A lysine stands at the edge of a leucine-rich helical patch on the target, a xanthine dehydrogenase accessory factor from Gammaproteobacteria (possibly a single domain of it). The binder is a nanobody, numbered sequentially along its chain. All structures here are predicted, and each reported effect rests on a computed assessment of the interface, not on a measurement.

Target: MQVDGERISIRMGAVYRVLLAGLSPVAEFCASFAVAMGYEVIVCDPRVEVTSGFSMPGVEVRGVLPAVFIAEGGCHSSTAVLALTHDPKLDDLSMLEAVRTEAFYIGAMGSMRTSSKRLERLGRIGGLDARVLERIHAPIGLNLGSKTPSEIAIAVMADILRVANGVSRAEV

Starting nanobody: QVQLQESGGGLVQAGGSLRLSCAASGSISDIIVMGWYRQAPGKQREFVAISYEDAIYYAGSVKGRFTISRDNAKNTVYLQMNSLEPEDTAVYYCNVLQKIVRYWGQGTQVTVSA

Computed backbone of the complex, before any changes:
Amino acid sequence: MQVDGERISIRMGAVYRVLLAGLSPVAEFCASFAVAMGYEVIVCDPRVEVTSGFSMPGVEVRGVLPAVFIAEGGCHSSTAVLALTHDPKLDDLSMLEAVRTEAFYIGAMGSMRTSSKRLERLGRIGGLDARVLERIHAPIGLNLGSKTPSEIAIAVMADILRVANGVSRAEV
Amino acid sequence: QVQLQESGGGLVQAGGSLRLSCAASGSISDIIVMGWYRQAPGKQREFVAISYEDAIYYAGSVKGRFTISRDNAKNTVYLQMNSLEPEDTAVYYCNVLQKIVRYWGQGTQVTVSA
Repeated sequence: MQVDGERISIRMGAVYRVLLAGLSPVAEFCASFAVAMGYEVIVCDPRVEVTSGFSMPGVEVRGVLPAVFIAEGGCHSSTAVLALTHDPKLDDLSMLEAVRTEAFYIGAMGSMRTSSKRLERLGRIGGLDARVLERIHAPIGLNLGSKTPSEIAIAVMADILRVANGVSRAEV
Repeated sequence: QVQLQESGGGLVQAGGSLRLSCAASGSISDIIVMGWYRQAPGKQREFVAISYEDAIYYAGSVKGRFTISRDNAKNTVYLQMNSLEPEDTAVYYCNVLQKIVRYWGQGTQVTVSA
């Protein structure tokens, strides 16, 4: 929010959205940080046992498949799509839909090896060329040596902020 | 181009069953996602079921009653609908994702009478 003081300030750009494509400990920390950053936060998870036990002020929870939410217009150009689950097929579906949108940030959690296997799989099975695959940040987040879910979430949110501000990885 | 042909719709009493089929033809390569959506009168189209490789996902409203399956050799997806309720009345659409292109069928009407 802009505070009125010495000059009239005009807000530049749209309100940023973080779409959490499934819940996990990392996703919950990302939701918390994104709310604190003033982002619109939506969690999509089809598992009733997971969504019924999750509530956080400022977070909209949708009991739907993330890929379906994305396909039905859930992303605009100021949306970051975060696939942060331990279900590789769920995350694959989210990535297959997200690359068809204008989302400014698309990322999937995993080790370097898991991420390489995912990109190879999406290229082969999905028929996605290299330019489309380059939109996917895998591994997601900055390489900060993060170990815990909260540290991983910090690296993710920092990378989102970097991209939103047009800052290259070489400059950080 | 992929063309999708649904079949198996019709009128059924509540508690009954129907089996929908959808065959893909045309310029087929590797179809990675096949699924079913439905649209009731005056409502938006809603997700029913998706098959992606060996993973299967259902909408909460149909889980346990509907079963999606596919025959990759025939490029055909099925929807077995059991314990049908009047709320299941809708036009059911087949959907496939081939590469980054999504294809839709023309739909088949399912009507469930009380």

Each round mutates the parent sequence, the best nanobody so far, and is compared with it.

## Round 1: V33I+Y57S+R102K

V33 in CDR1 touches target L93, and R102 in CDR3 forms a salt bridge with target E97. Y57 in CDR2 lies against target L65, L90 and L93 and hydrogen-bonds to the L90 backbone. The variant is a far poorer predicted binder and is dropped. No reliable pose emerges; losing the tyrosine ring is a plausible cause, as the other mutations are conservative.

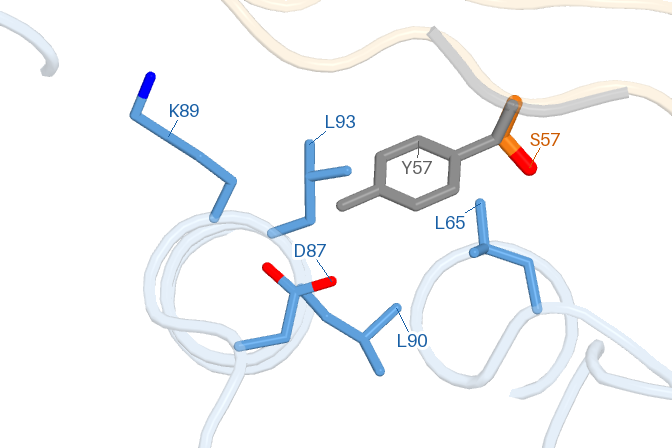
Y57S overlaid on the parent pose near target L65, L90 and L93, with the old side chain gray, the new one orange and target residues blue. Throughout, dashed lines are the polar contacts of just the one model drawn; a bond that most other predictions lack is treated as absent in the text.

## Round 2: V33I+Y57R+I100D

Besides V33 and Y57, this changes I100 in CDR3, which contacts target R100 through packing and a backbone hydrogen bond. Predicted affinity is much lower, so the parent sequence stays. The pose is again uncertain. Two charges replace largely nonpolar side chains, which may suit the patch badly.

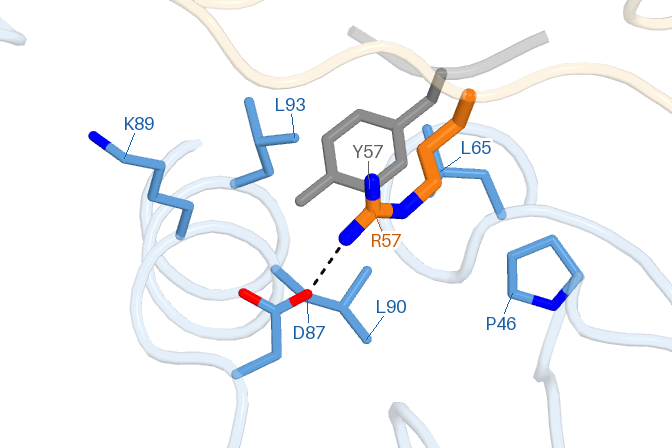
Y57R beside target L65, D87, L90 and L93.

## Round 3: E53L

E53 in CDR2 forms a salt bridge with target K89, the edge lysine. The mutation is computed to be favorable and enters the parent sequence. L53 packs against K89 instead. The lysine's hydrocarbon stem probably suits a nonpolar partner, and binder D54 is already placed to meet its charge.

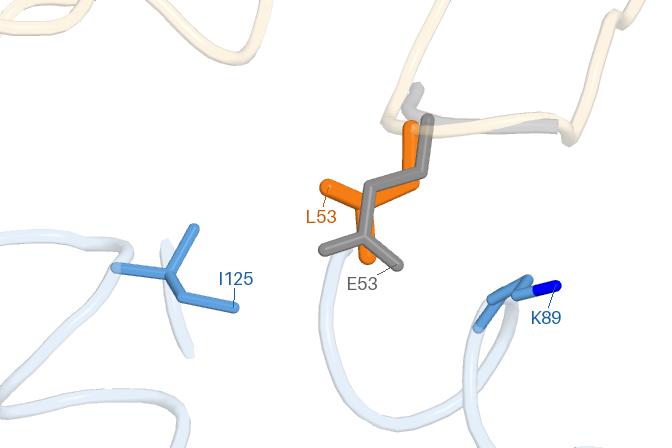
E53L with target K89 and I125.

## Round 4: L97P+K99E+V101R

In CDR3, L97 rests on target R100, K99 rests on target G127, and V101 only grazes target R100. The modelled interface deteriorates sharply, and the set is discarded. E99 gains backbone hydrogen bonds with target R100 and G126, but P97 and R101 make little contact, and binder I100 loses its hydrogen bond to target R100. Proline may distort the loop, though it is not tested alone.

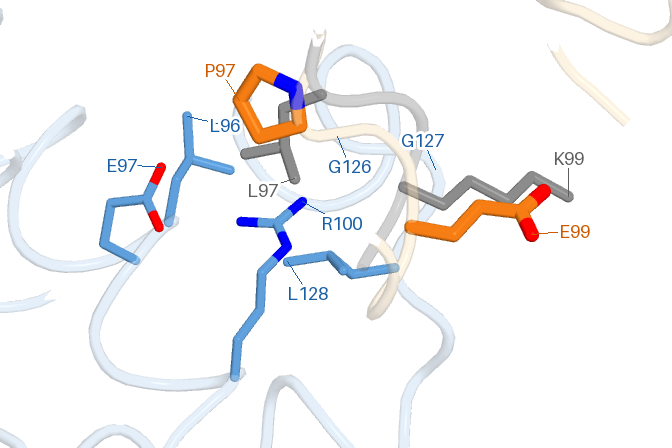
K99E and L97P near target E97, R100, G126 and G127.

## Round 5: I32W+Y57Q+K99Q

I32 in CDR1 now contacts target I125 and G126, Y57 covers the target's leucines, and K99 meets target G127. This combination is computed to be strongly unfavorable and is not kept. The model cannot place the nanobody with confidence. Tryptophan may crowd position 32, and glutamine probably cannot replace the ring at 57.

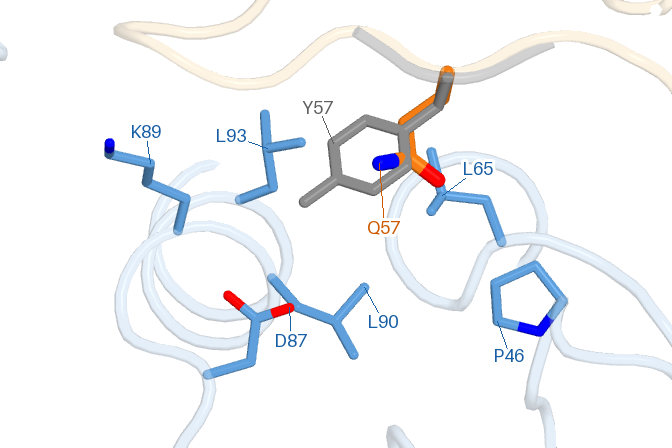
Y57Q overlaid on the parent pose among target L65, L90 and L93.

## Round 6: D30N+I32V+I100L

D30 in CDR1 has no stable contact, I32 touches target I125 and G126, and I100 touches target R100 and V132. The result is a better predicted binder and becomes the parent sequence. N30 reaches target G127, V32 adds target L96, and L100 packs against target L128 and V132 while keeping the backbone hydrogen bond. Binder L53 also picks up target I125. A closer fit around this target loop seems likely, with no single mutation identifiable as the cause.

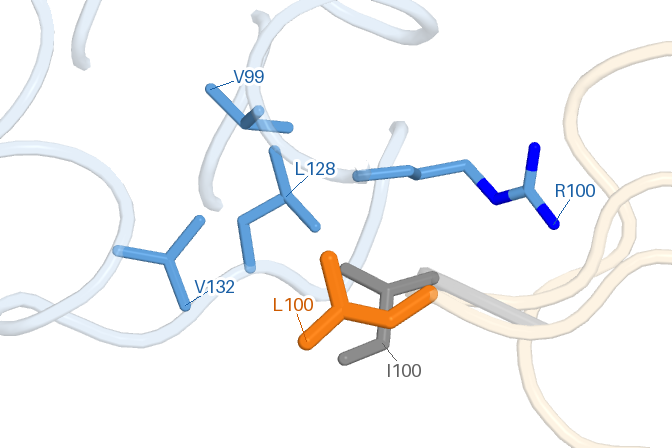
I100L with target V99, R100, L128 and V132.

## Round 7: Y52W+V101Y+R102H

Y52 in CDR2 packs against target K89, D92, L93 and L96 and hydrogen-bonds to D92. V101 skims target R100, while R102 pairs with target E97. Predicted affinity is about the same, and the parent sequence stands. W52 covers the same residues plus target I125 and bonds to the K89 backbone. H102 hydrogen-bonds to target E97, and Y101 remains peripheral. Binder V32, I50 and L97 lose some packing, perhaps offsetting the larger ring.

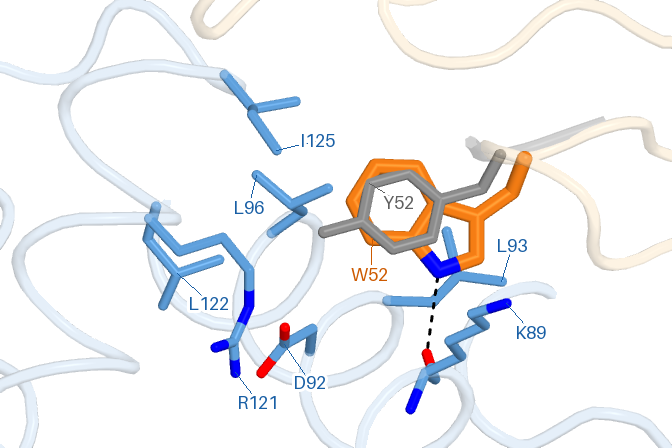
Y52W among target K89, D92, L93, L96 and I125.

## Round 8: I28T+I50V+I56R

I50 in CDR2 touches target L93, while I28 in CDR1 and I56 in CDR2 have no lasting contacts. The modelled interface improves, and all three are carried forward. T28 and R56 remain off the target, and V50 only brushes target L65 and L93. Elsewhere, binder N30, L97 and L100 gain packing as V32 loses some. These contacts do not clearly explain the improvement.

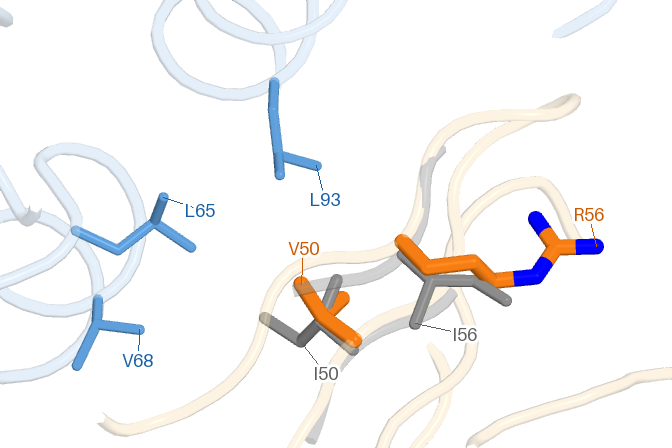
I50V and I56R with target L65, V68 and L93.

## Round 9: D54N

D54 in CDR2 packs against target K89 and forms a salt bridge with it. Predicted affinity is essentially unchanged, so D54 stays. N54 keeps the packing and hydrogen-bonds to the lysine, suggesting that the charge itself adds little.

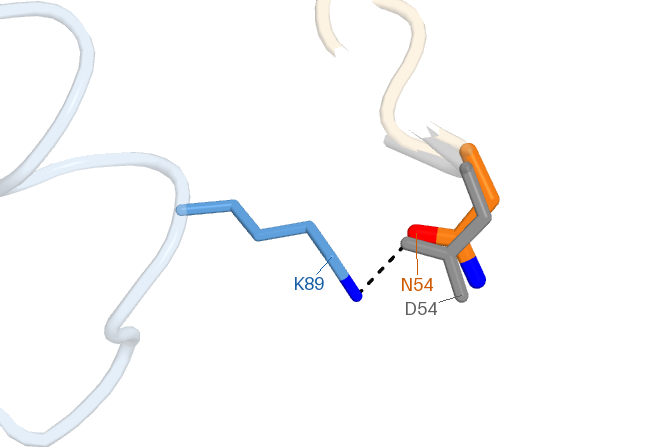
D54N next to target K89.

## Round 10: L53T+A55V+L97M

L53 contacts target I125, A55 in CDR2 contacts target K89, and L97 contacts target L96 and R100. The variant is a poorer predicted binder and is set aside. V55 and M97 keep their partners, with M97 adding target E97. However, T53 makes only faint contact, and binder Y57 loses its hydrogen bond to the target L90 backbone. A loosened CDR2 may be responsible.

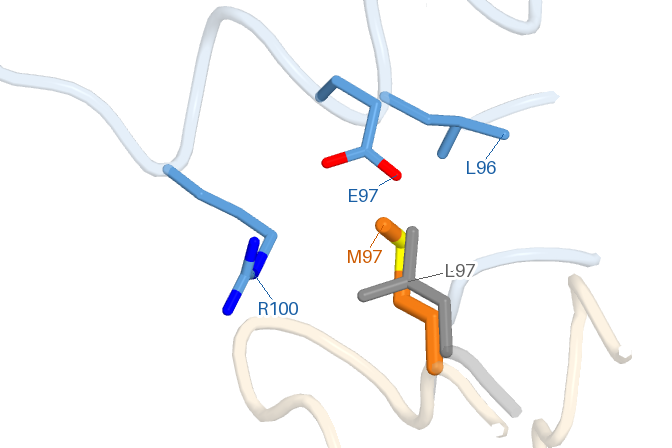
L97M with target L96, E97 and R100.

## Round 11: S29E+V50I+K99G

S29 in CDR1 makes no consistent contact, V50 grazes target L65 and L93, and K99 touches target G127. The set is computed to be roughly neutral and is not adopted. E29 stays clear of the target, I50 regains packing on target L93, and G99 forms a backbone hydrogen bond with target G126. The lysine side chain appears dispensable in this combination.

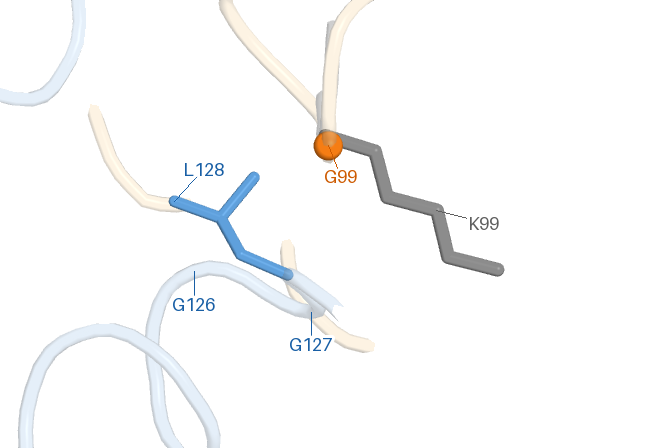
K99G beside target G126, G127 and L128.

## Round 12: Y52V

Y52 now spans target K89, D92, L93, L96 and I125, with its hydrogen bond to D92. Predicted affinity is far lower, and the tyrosine is retained. V52 reaches only target L93. Since the tryptophan variant held up, the likely problem is the loss of a broad ring, more than of the hydroxyl.

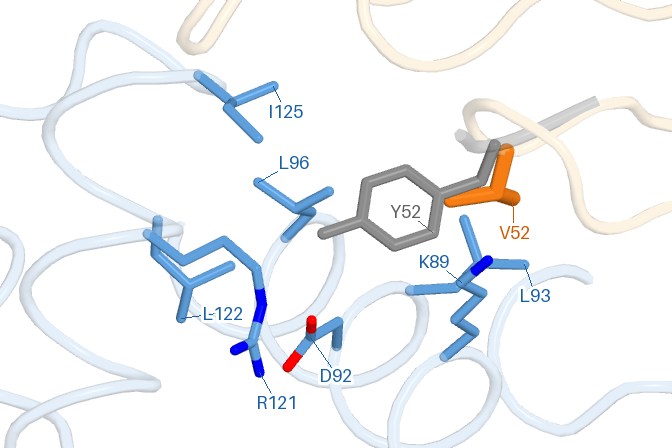
Y52V with target K89, D92, L93, L96 and I125.

## Round 13: Y52D+L53P+Y57K

Y52 and Y57 cover the target's leucine patch, with Y57 now also hydrogen-bonded to target D87, and L53 touches target I125. The modelled interface deteriorates severely, leaving the parent sequence in place. No dependable pose is found. Charges probably substitute poorly for both rings, and proline may also reshape CDR2.

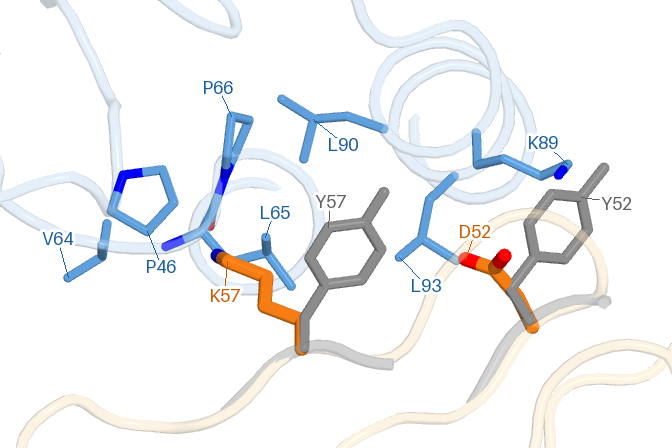
Y52D and Y57K overlaid on the parent pose near target L65, K89, L90 and L93.

## Round 14: L100K

L100 packs against target V99, L128 and V132, and its backbone bonds to target R100. The computed effect is negligible, so leucine remains. K100 keeps that bond and lies along target R100 and V132, despite the like charge of target R135 nearby. Its long stem may stand in for leucine.

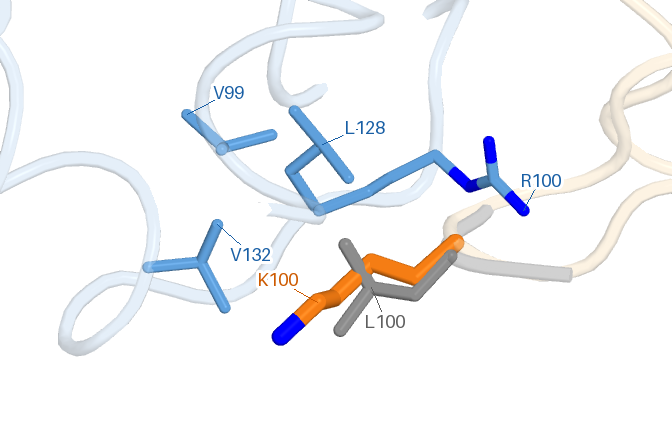
L100K among target V99, R100, L128 and V132.

## Round 15: L97Y

L97 sits against target L96 and R100. The variant is a comparable predicted binder and does not replace the parent sequence. Y97 keeps both contacts, adds target E97 and hydrogen-bonds to the target L96 backbone, while binder L100 loses target V99. There seems to be room for a ring, but no net benefit.

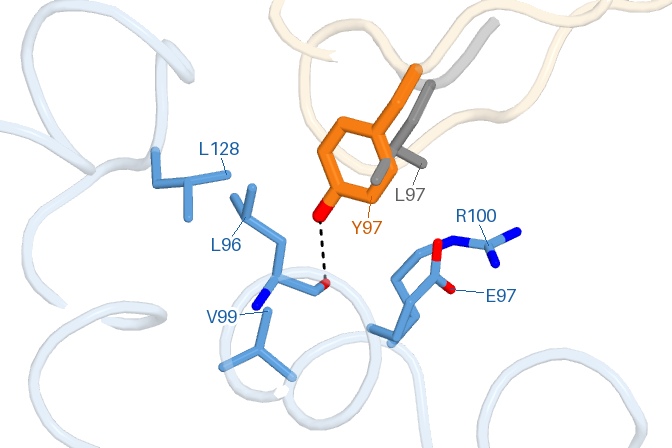
L97Y with target L96, E97 and R100.

## Round 16: D54I

The starting point is again D54, salt-bridged to target K89. Predicted affinity hardly moves, and the mutation is not taken up. I54 has no persistent target contact, which reinforces the inference that this salt bridge contributes little.

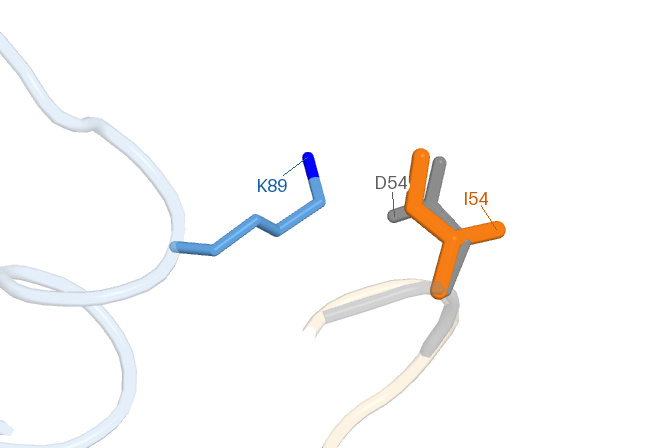
D54I near target K89.

## Final design

The best design is the parent sequence from round 8, carrying I28T+D30N+I32V+I50V+E53L+I56R+I100L. It is a far better predicted binder than the start, with a confidently modelled interface.

Final nanobody: QVQLQESGGGLVQAGGSLRLSCAASGSTSNIVVMGWYRQAPGKQREFVAVSYLDARYYAGSVKGRFTISRDNAKNTVYLQMNSLEPEDTAVYYCNVLQKLVRYWGQGTQVTVSA

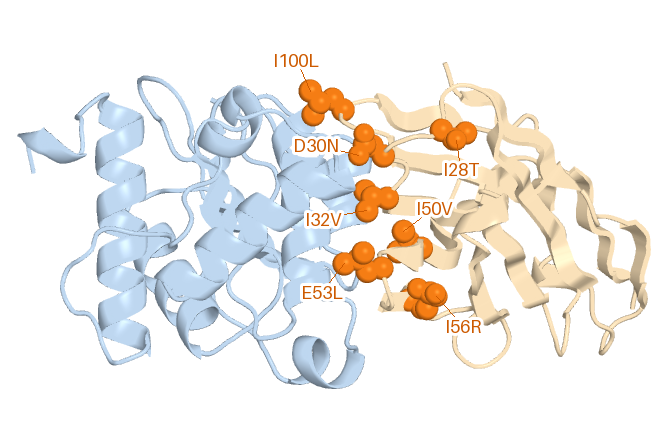
The final complex, with the target pale blue, the binder pale orange and side chains that differ from the start as orange spheres.

## What the target wants

The predictions favor large aromatic side chains in CDR2 over the target's leucine patch. Binder position 52 needs a broad ring across target K89, D92, L93 and L96: tyrosine, or possibly tryptophan. Y57 is best kept against target L65, L90 and L93. Every variant replacing it loses a reliable pose, although each carries other mutations too.

Around that core, the predictions prefer leucine to glutamate at binder position 53, near target K89 and I125. N30, V32 and L100 are favored as a set along target I125 to V132. Position 100 also accepts lysine, which preserves the backbone hydrogen bond to target R100, and position 97 accepts leucine or tyrosine. Position 54 needs no charge.

The changes to avoid are small or charged replacements for either CDR2 tyrosine and, more tentatively, proline in the contacting loops. An extra salt bridge or hydrogen bond does not by itself raise predicted affinity here.